The target is a sulfur relay protein of the TusE/DsrC/DsvC family, from Desulfobulbaceae.

Target sequence: MATIEHNGKSYNVDEDGFLTKGMEEWDQGWVEYVKSVEGISELTDEHNKVINTLQDYYKKNGIAPMVRILSKTTGFPLKRIYELFPSGPGKGACKMAGLPKPTGCV

Starting binder, a 93-residue minibinder: QEKLSIKQVLQIYIYTAMMGDADDAEKYKKILKKRKKFYKNDKKMKKRVKLAEKLAKYLELFLKDPDKYEENEETDKIMDKLMKIMKELKKEQ

Computed backbone of the complex, before any changes:
Amino acid sequence: MATIEHNGKSYNVDEDGFLTKGMEEWDQGWVEYVKSVEGISELTDEHNKVINTLQDYYKKNGIAPMVRILSKTTGFPLKRIYELFPSGPGKGACKMAGLPKPTGCV
Amino acid sequence: QEKLSIKQVLQIYIYTAMMGDADDAEKYKKILKKRKKFYKNDKKMKKRVKLAEKLAKYLELFLKDPDKYEENEETDKIMDKLMKIMKELKKEQ
Repeated sequence: MATIEHNGKSYNVDEDGFLTKGMEEWDQGWVEYVKSVEGISELTDEHNKVINTLQDYYKKNGIAPMVRILSKTTGFPLKRIYELFPSGPGKGACKMAGLPKPTGCV
Repeated sequence: QEKLSIKQVLQIYIYTAMMGDADDAEKYKKILKKRKKFYKNDKKMKKRVKLAEKLAKYLELFLKDPDKYEENEETDKIMDKLMKIMKELKKEQ
């Protein structure tokens, strides 16, 4: 368990940098923190669509969607999703969305 | 820390590979190799591990050269089979 600080706000994270309370702690400040760590120059409507899709799917199903489902649901080819999130949908997009680390266990 | 069963290790390997988490997928691939004695005489588990490794290799190649390794019917079939394997492993726990 660790704490990170970004623009005067503290966030509780696990050993891999994911929010320990997930979407309960999630806010725009968390999004901006992950954006800076991931080296993403600008958050676009496409980034937001991926984030919202992940959050909605997780709320409904209790786990993050696998990349094929994410691609079909967003309408973005897999190549585009990796262009938007260079660390990939797991460590990049799921982390930014405030989801727990995707381990395959519910 | 509690030791994961070989089936649990395979579940995590498949999921991390499908999510494009290369570092974690490599970690669990190494655990599978170290524990090969637990499934070397199990034809069903050997086929599951081989299929998971095939997907992980495809995604590794895709990330290096996306234009060359585009998604196709073969990789769709592999993903479908691995989704079924994930459901089977959940039931076998």

All structures and binding effects described here are computed predictions rather than measurements.

The first design makes the substitution M18→I in helix 1 of the binder, where the methionine rests against the target's M66. As far as binding the target goes, the change is predicted to be detrimental, and the starting design remains the reference. The variant has no reliable modelled pose, so its contacts cannot be read. A shorter, β-branched side chain may suit this site less well than a flexible one.

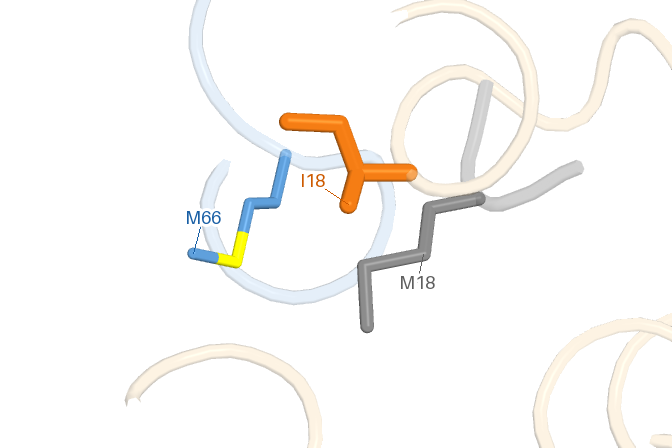
M18→I beside target M66, with the old side chain in gray, the new one in orange and the target in blue. Throughout, dashed lines are the polar contacts of just the one model drawn; the discussion ignores those that don't recur across predictions.

D76→E lengthens an acidic residue in helix 4 that only grazes the target's R68. Predicted affinity increases, and this design becomes the reference. The pose shifts, E76 packs against R68 and forms a salt bridge with it, and the binder's M83 also meets the arginine. The extra methylene probably brings the carboxylate within reach of the positive charge.

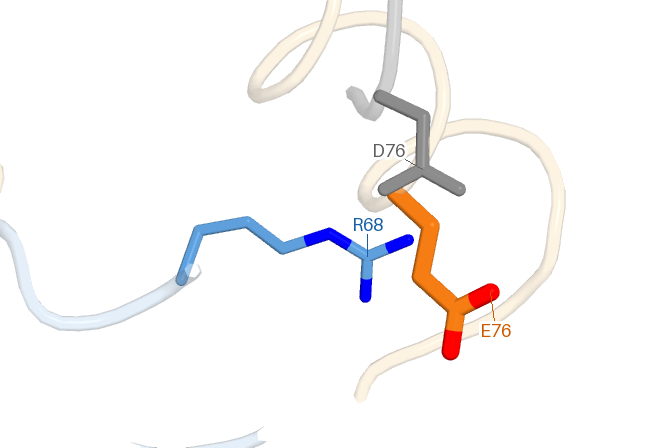
D76→E with target R68.

E71→F replaces a loop glutamate that lies against the target's P77 and L78 and hydrogen-bonds to the L78 backbone. According to the prediction, the variant binds worse than the reference, and it is set aside. The phenylalanine touches only L78. In this setting, the ring apparently gains too little packing to repay the lost hydrogen bond and P77 contact.

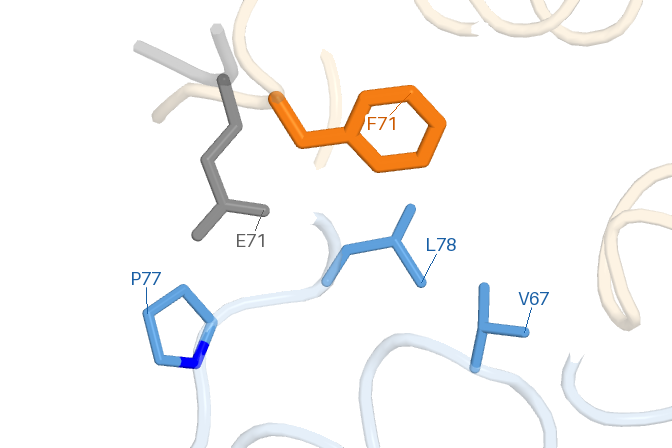
E71→F with target V67, P77 and L78.

M45→F alters a position in helix 3 that has no persistent contact with the target. Carrying this substitution, the binder is impaired in predicted binding, so M45 stays. The phenylalanine does not engage the target either, and the contacts offer no explanation.

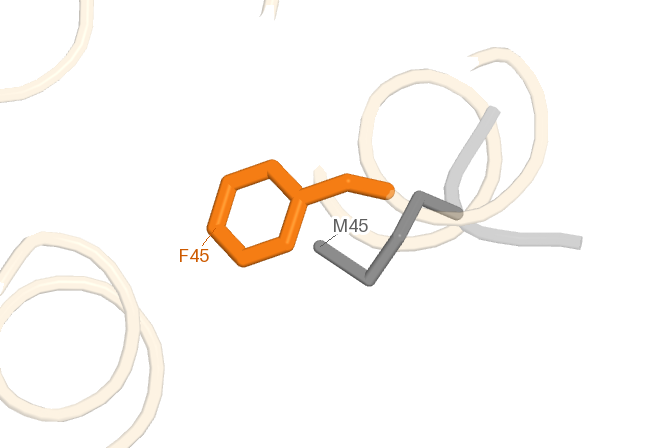
M45→F, with no target residue near enough to be drawn.

M79→E puts a charge in helix 4, where the methionine packs against the target's R68. The mutant should bind less avidly than the reference and is not retained. E79 does form a salt bridge with R68 and touches the target's M66, but the pose shifts. The binder's Y15 loses its packing on M66 and its hydrogen bond to the backbone of target A64, although it still touches that residue. These losses may outweigh another ion pair with an arginine that already has acidic partners.

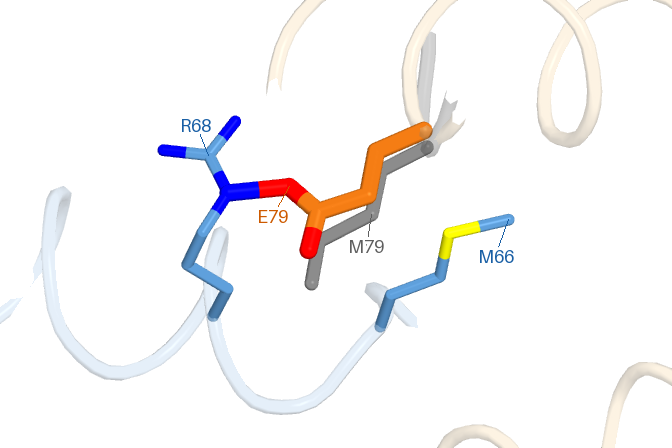
M79→E with target M66 and R68, the old binder overlaid on the new pose.

M18→Q exchanges the helix 1 methionine on the target's M66 for a polar residue of similar length. For binding, the substitution is computed to be beneficial, and it enters the reference alongside E76. Q18 keeps the M66 contact, packs against the target's V67 and hydrogen-bonds to its backbone. The binder's Y15 gains a hydrogen bond to the backbone of target P65, while M19 gives up several contacts but bonds through its backbone to target Y82. Glutamine probably suits the site because it packs much as methionine does and ends in an amide that can pair with exposed main chain.

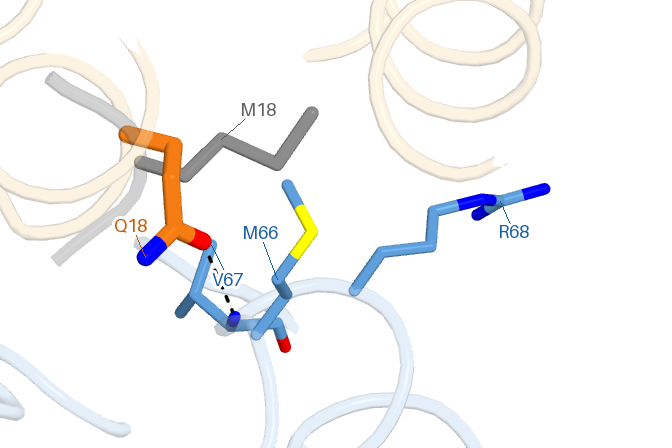
M18→Q with target M66, V67 and R68.

D24→E extends an aspartate in helix 2 that forms a salt bridge with the target's K101. Modelled affinity falls below that of the reference, which is kept. E24 preserves the salt bridge and adds packing on K101, so the contacts do not account for the decline. Extra length may be of little use when the charge already reaches its partner.

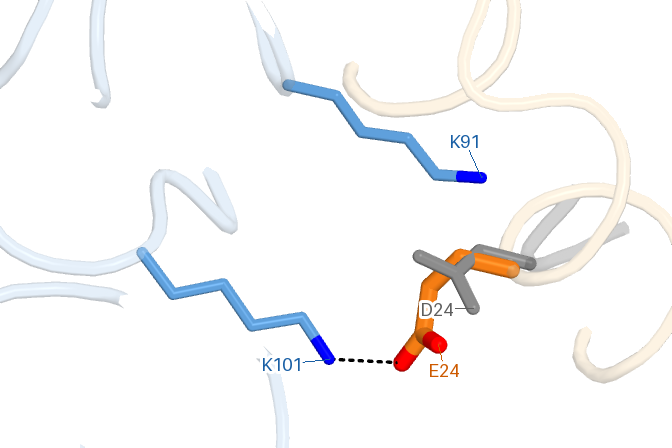
D24→E with target K91 and K101.

Q8→F places an aromatic ring in helix 1, where the glutamine just brushes the target's C105. The prediction has this variant binding worse than the reference, and Q8 is retained. F8 packs against the target's terminal V106, but the binder's I12 leaves C105, and Y15 loses its hydrogen bonds to the backbone of target A64 and P65. The peripheral contact seems to come at the expense of more central ones.

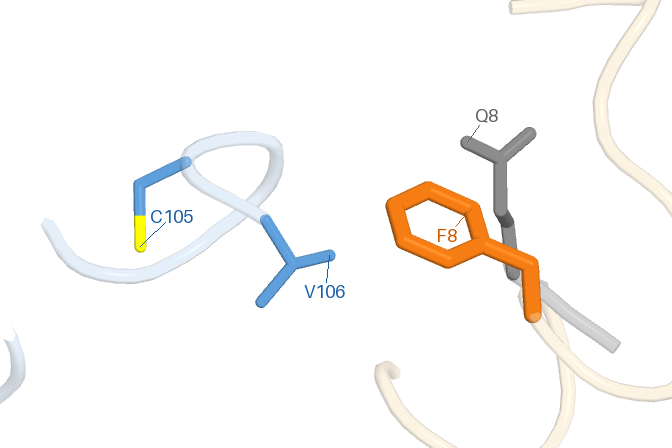
Q8→F with target C105 and V106.

G20→Q adds a side chain in the loop after helix 1, where the glycine makes only marginal contact with the target's Y82. With it, the binder is severely impaired in predicted binding, and the reference stands. Q20 packs against Y82, but the backbone of the binder's M19 no longer bonds to that tyrosine, and Y15 loses its bond to target P65. The turn may need glycine's small size or its unusual backbone freedom.

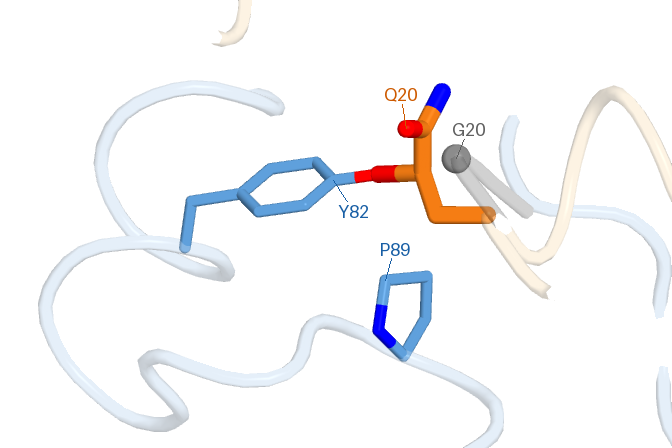
G20→Q with target Y82 and P89.

Q18→G removes the side chain that packs against the target's M66 and V67 and bonds to the V67 backbone. The mutant should bind less avidly than the reference, so it is discarded. G18 makes only a main-chain hydrogen bond with V67. The binder's I14 moves onto M66 and other helix 1 contacts rearrange, but this apparently cannot replace the glutamine's packing and amide.

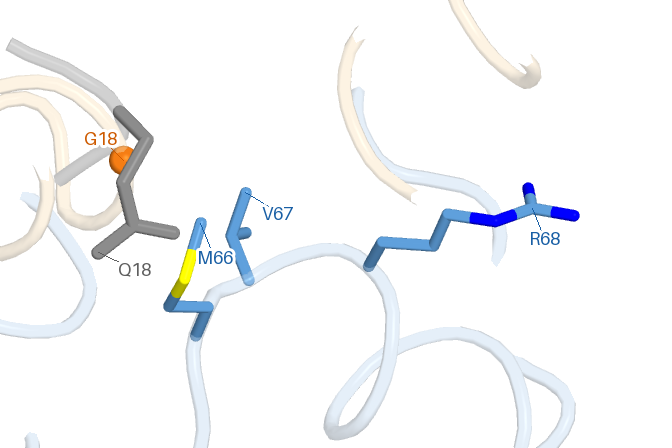
Q18→G with target M66, V67 and R68.

Q18→Y puts a large aromatic residue in place of the same glutamine, with its contacts to target M66 and V67. The effect on predicted binding is strongly detrimental, and the reference is unchanged. Y18 packs against the target's P65 and M66 and bonds to V67 only through its main chain. The pose shifts, and the binder's Y15, M19 and E71 lose hydrogen bonds to target P65, Y82 and L78, respectively. The ring is probably too bulky for the existing arrangement.

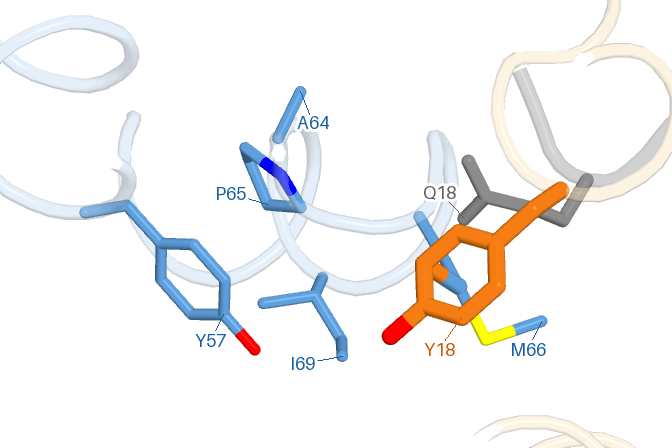
Q18→Y with target Y57, A64, P65, M66 and I69, the old binder overlaid on the new pose.

Q18→L substitutes an aliphatic side chain for the amide that bonds to the target's V67 beside M66. Computed affinity drops far below that of the reference, and glutamine stays. L18 packs against M66 and makes a main-chain bond with V67, but the hydrogen bonds lost with tyrosine are lost again, despite a new one from the binder's G20 to target Y82. Since glycine costs less, the missing amide is unlikely to be the whole cause, and leucine's branched shape may also fit poorly.

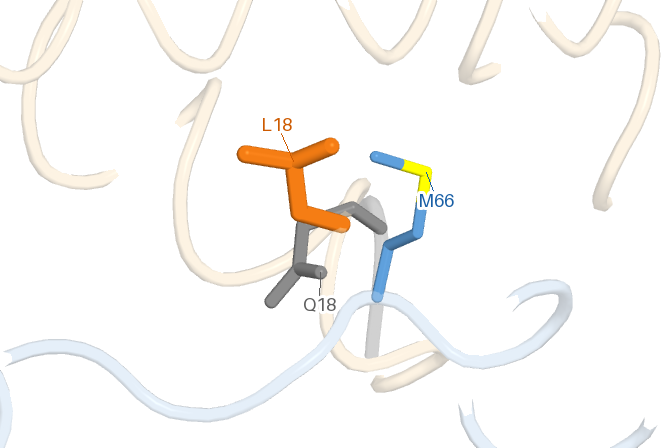
Q18→L with target M66, the old binder overlaid on the new pose.

Y15→L replaces a helix 1 tyrosine that bonds to the backbone of the target's A64 and P65 and packs against its M66, P102, T103 and G104. According to the prediction, the variant binds about as well as the reference, which keeps its tyrosine. L15 touches only T103, but the binder's Q8 and Q11 now reach target V106, and I12 moves from C105 to T103. These contacts with the target's tail may compensate, which suggests that a well-connected residue need not be indispensable.

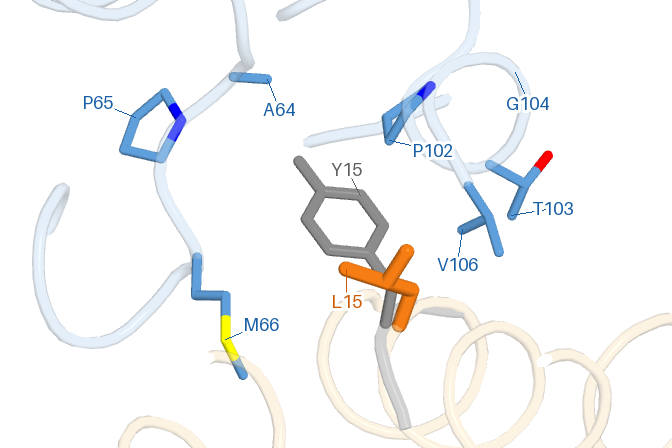
Y15→L with target A64, P65, M66, P102, T103, G104 and V106.

F62→W enlarges a ring in helix 3 that lies against the target's L78, K79 and Y82. The binder carrying tryptophan is weaker in predicted binding, and the substitution is dropped. W62 touches the same residues, while the backbone hydrogen bond to Y82 passes from the binder's M19 to Q18. The larger ring finds no new partner and may unsettle its neighbours, although the contacts show no clear cause.

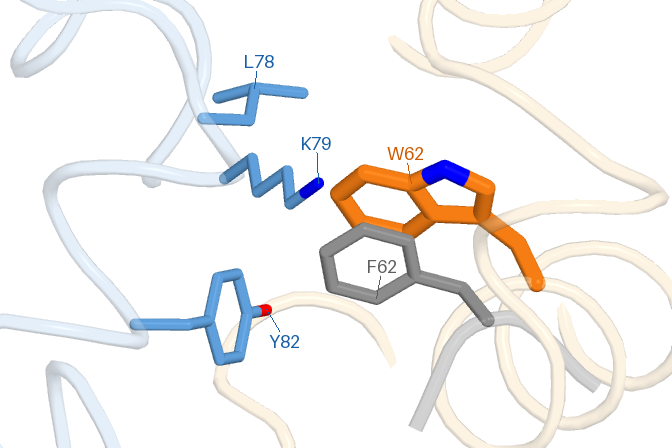
F62→W with target L78, K79 and Y82.

E71→F is now made in the reference containing Q18, where the loop glutamate packs against the target's L78 and bonds to its backbone. This mutant should bind more avidly, and it becomes the reference. F71 spreads over L78, K79 and Y82, and the binder's F62 withdraws from L78. The binder's Q18 takes over the backbone bond to Y82, and M19 regains its links to target G90 and P102. The earlier E71→F design differs only in having M18, so the residue at 18 appears to influence whether the ring can settle on this largely nonpolar patch.

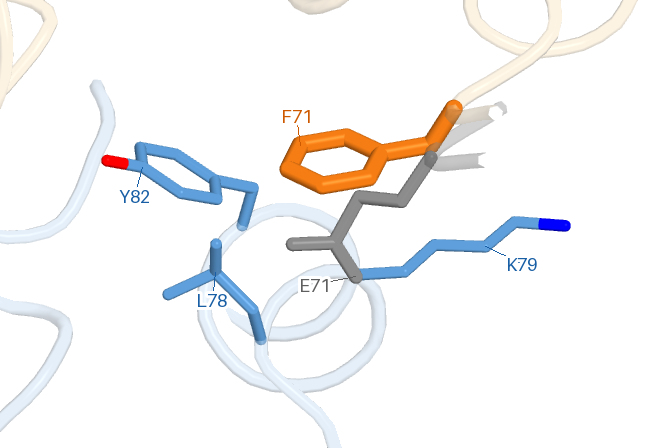
E71→F with target L78, K79 and Y82, the old binder overlaid on the new pose.

E2→S changes a residue near the binder's N-terminus that has no lasting target contact. As far as predicted binding goes, the substitution is neutral, and it is not carried forward. S2 likewise stays clear of the target. A salt bridge between the binder's D24 and the target's K91 disappears without evident cost, suggesting that this pair contributes little.

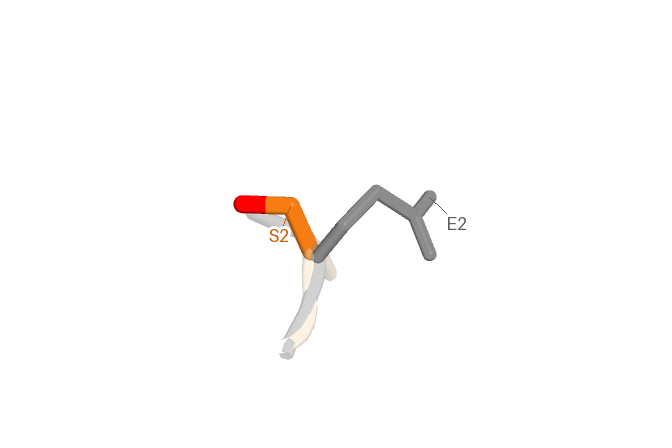
E2→S, with no target residue within drawing range.

Q18→L is next made with F71 present. Here the glutamine packs against the target's M66, bonds to the V67 backbone and uses its own backbone to bond to Y82. Predicted affinity decreases sharply, and the reference holds. L18 keeps M66 but has only a main-chain bond to V67. The binder's Y15 loses target M66, M19 loses its P89 packing and G90 hydrogen bond, and the binder's K27 comes near the like-charged target K101. Leucine thus seems to disturb the surrounding interface in both backgrounds.

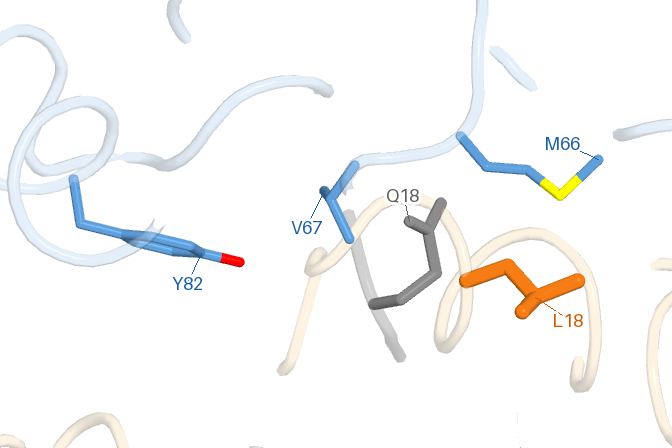
Q18→L with target M66, V67 and Y82.

D24→L removes the helix 2 charge that pairs with the target's K91 and K101. The variant is predicted to bind better than the reference and takes its place. L24 packs against the target's T103, as the binder's T16 now does too. The binder's M19 reaches target A64, and D21 takes up the salt bridge with K101. Given the result with glutamate, position 24 appears to profit more from nonpolar packing than from a charge that a neighbour can supply.

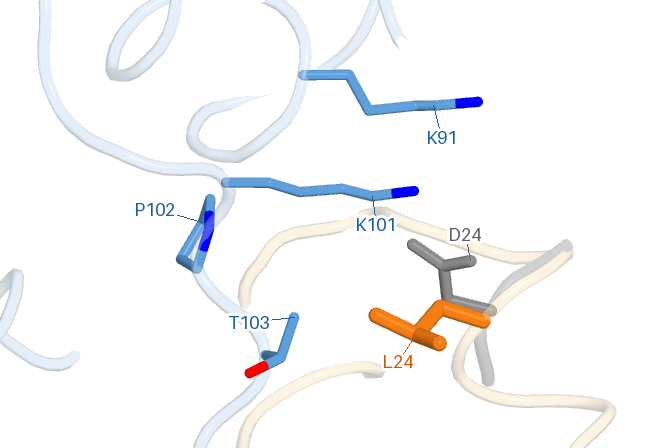
D24→L with target K91, K101, P102 and T103.

Q18→N shortens by one methylene the residue that contacts the target's M66, V67 and Y82. Carrying asparagine, the binder is greatly impaired in modelled binding, and the reference is retained. N18 touches M66 but bonds to neither V67 nor Y82, and the binder's D21 and L59 lose their packing on target K91 and Y82, respectively. An amide evidently helps only if it can reach the V67 backbone.

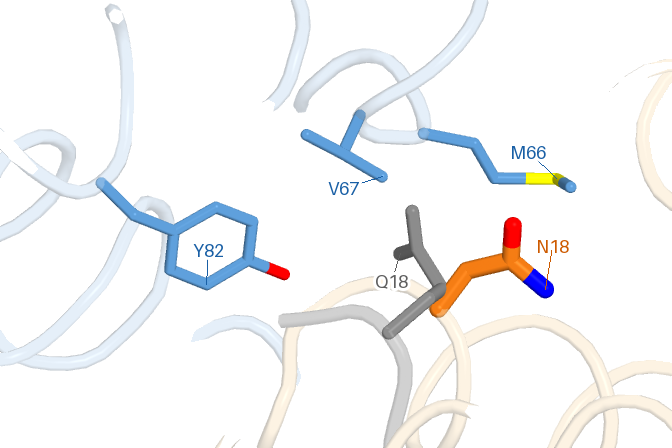
Q18→N with target M66, V67 and Y82.

The best design overall combines D76→E, M18→Q, E71→F and D24→L. It is predicted to bind far better than the starting design, and its interface is modelled with confidence.

Final sequence: QEKLSIKQVLQIYIYTAQMGDADLAEKYKKILKKRKKFYKNDKKMKKRVKLAEKLAKYLELFLKDPDKYEFNEETEKIMDKLMKIMKELKKEQ

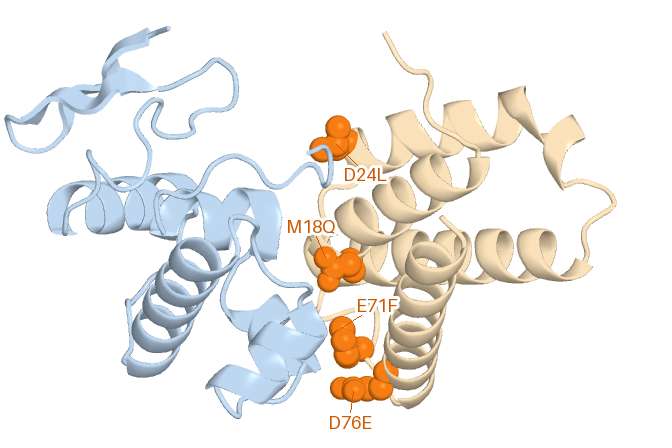
The final complex, with the target in pale blue, the binder in pale orange and the side chains that differ from the start as orange spheres.

Against this target, the predictions favor a binder that covers the surface around M66 and Y82 while pairing with exposed backbone. Binder position 18 does best with glutamine, which is long enough to pack on target M66 and bond to V67, and position 20 prefers glycine to glutamine. The target's L78, K79 and Y82 suit a phenylalanine at 71, provided Q18 is present, with the binder's L59, F62, L63 and M79 adding nonpolar contact around Y82. The binder's M83 and M86 help cover target M66. Along the target's tail, binder Y15, M19 and L24 supply packing, although leucine is tolerated at 15. Acidic residues fit at the edges, with E76 and D80 facing target R68 and D21 facing K101.

The predictions disfavor short, branched or aromatic side chains at binder position 18, another acid at 79, a longer acid at 24, tryptophan at 62 and phenylalanine at 8 or 45. A new contact or salt bridge is not enough in itself, since several designs gain one while losing interactions elsewhere and are predicted to bind less well.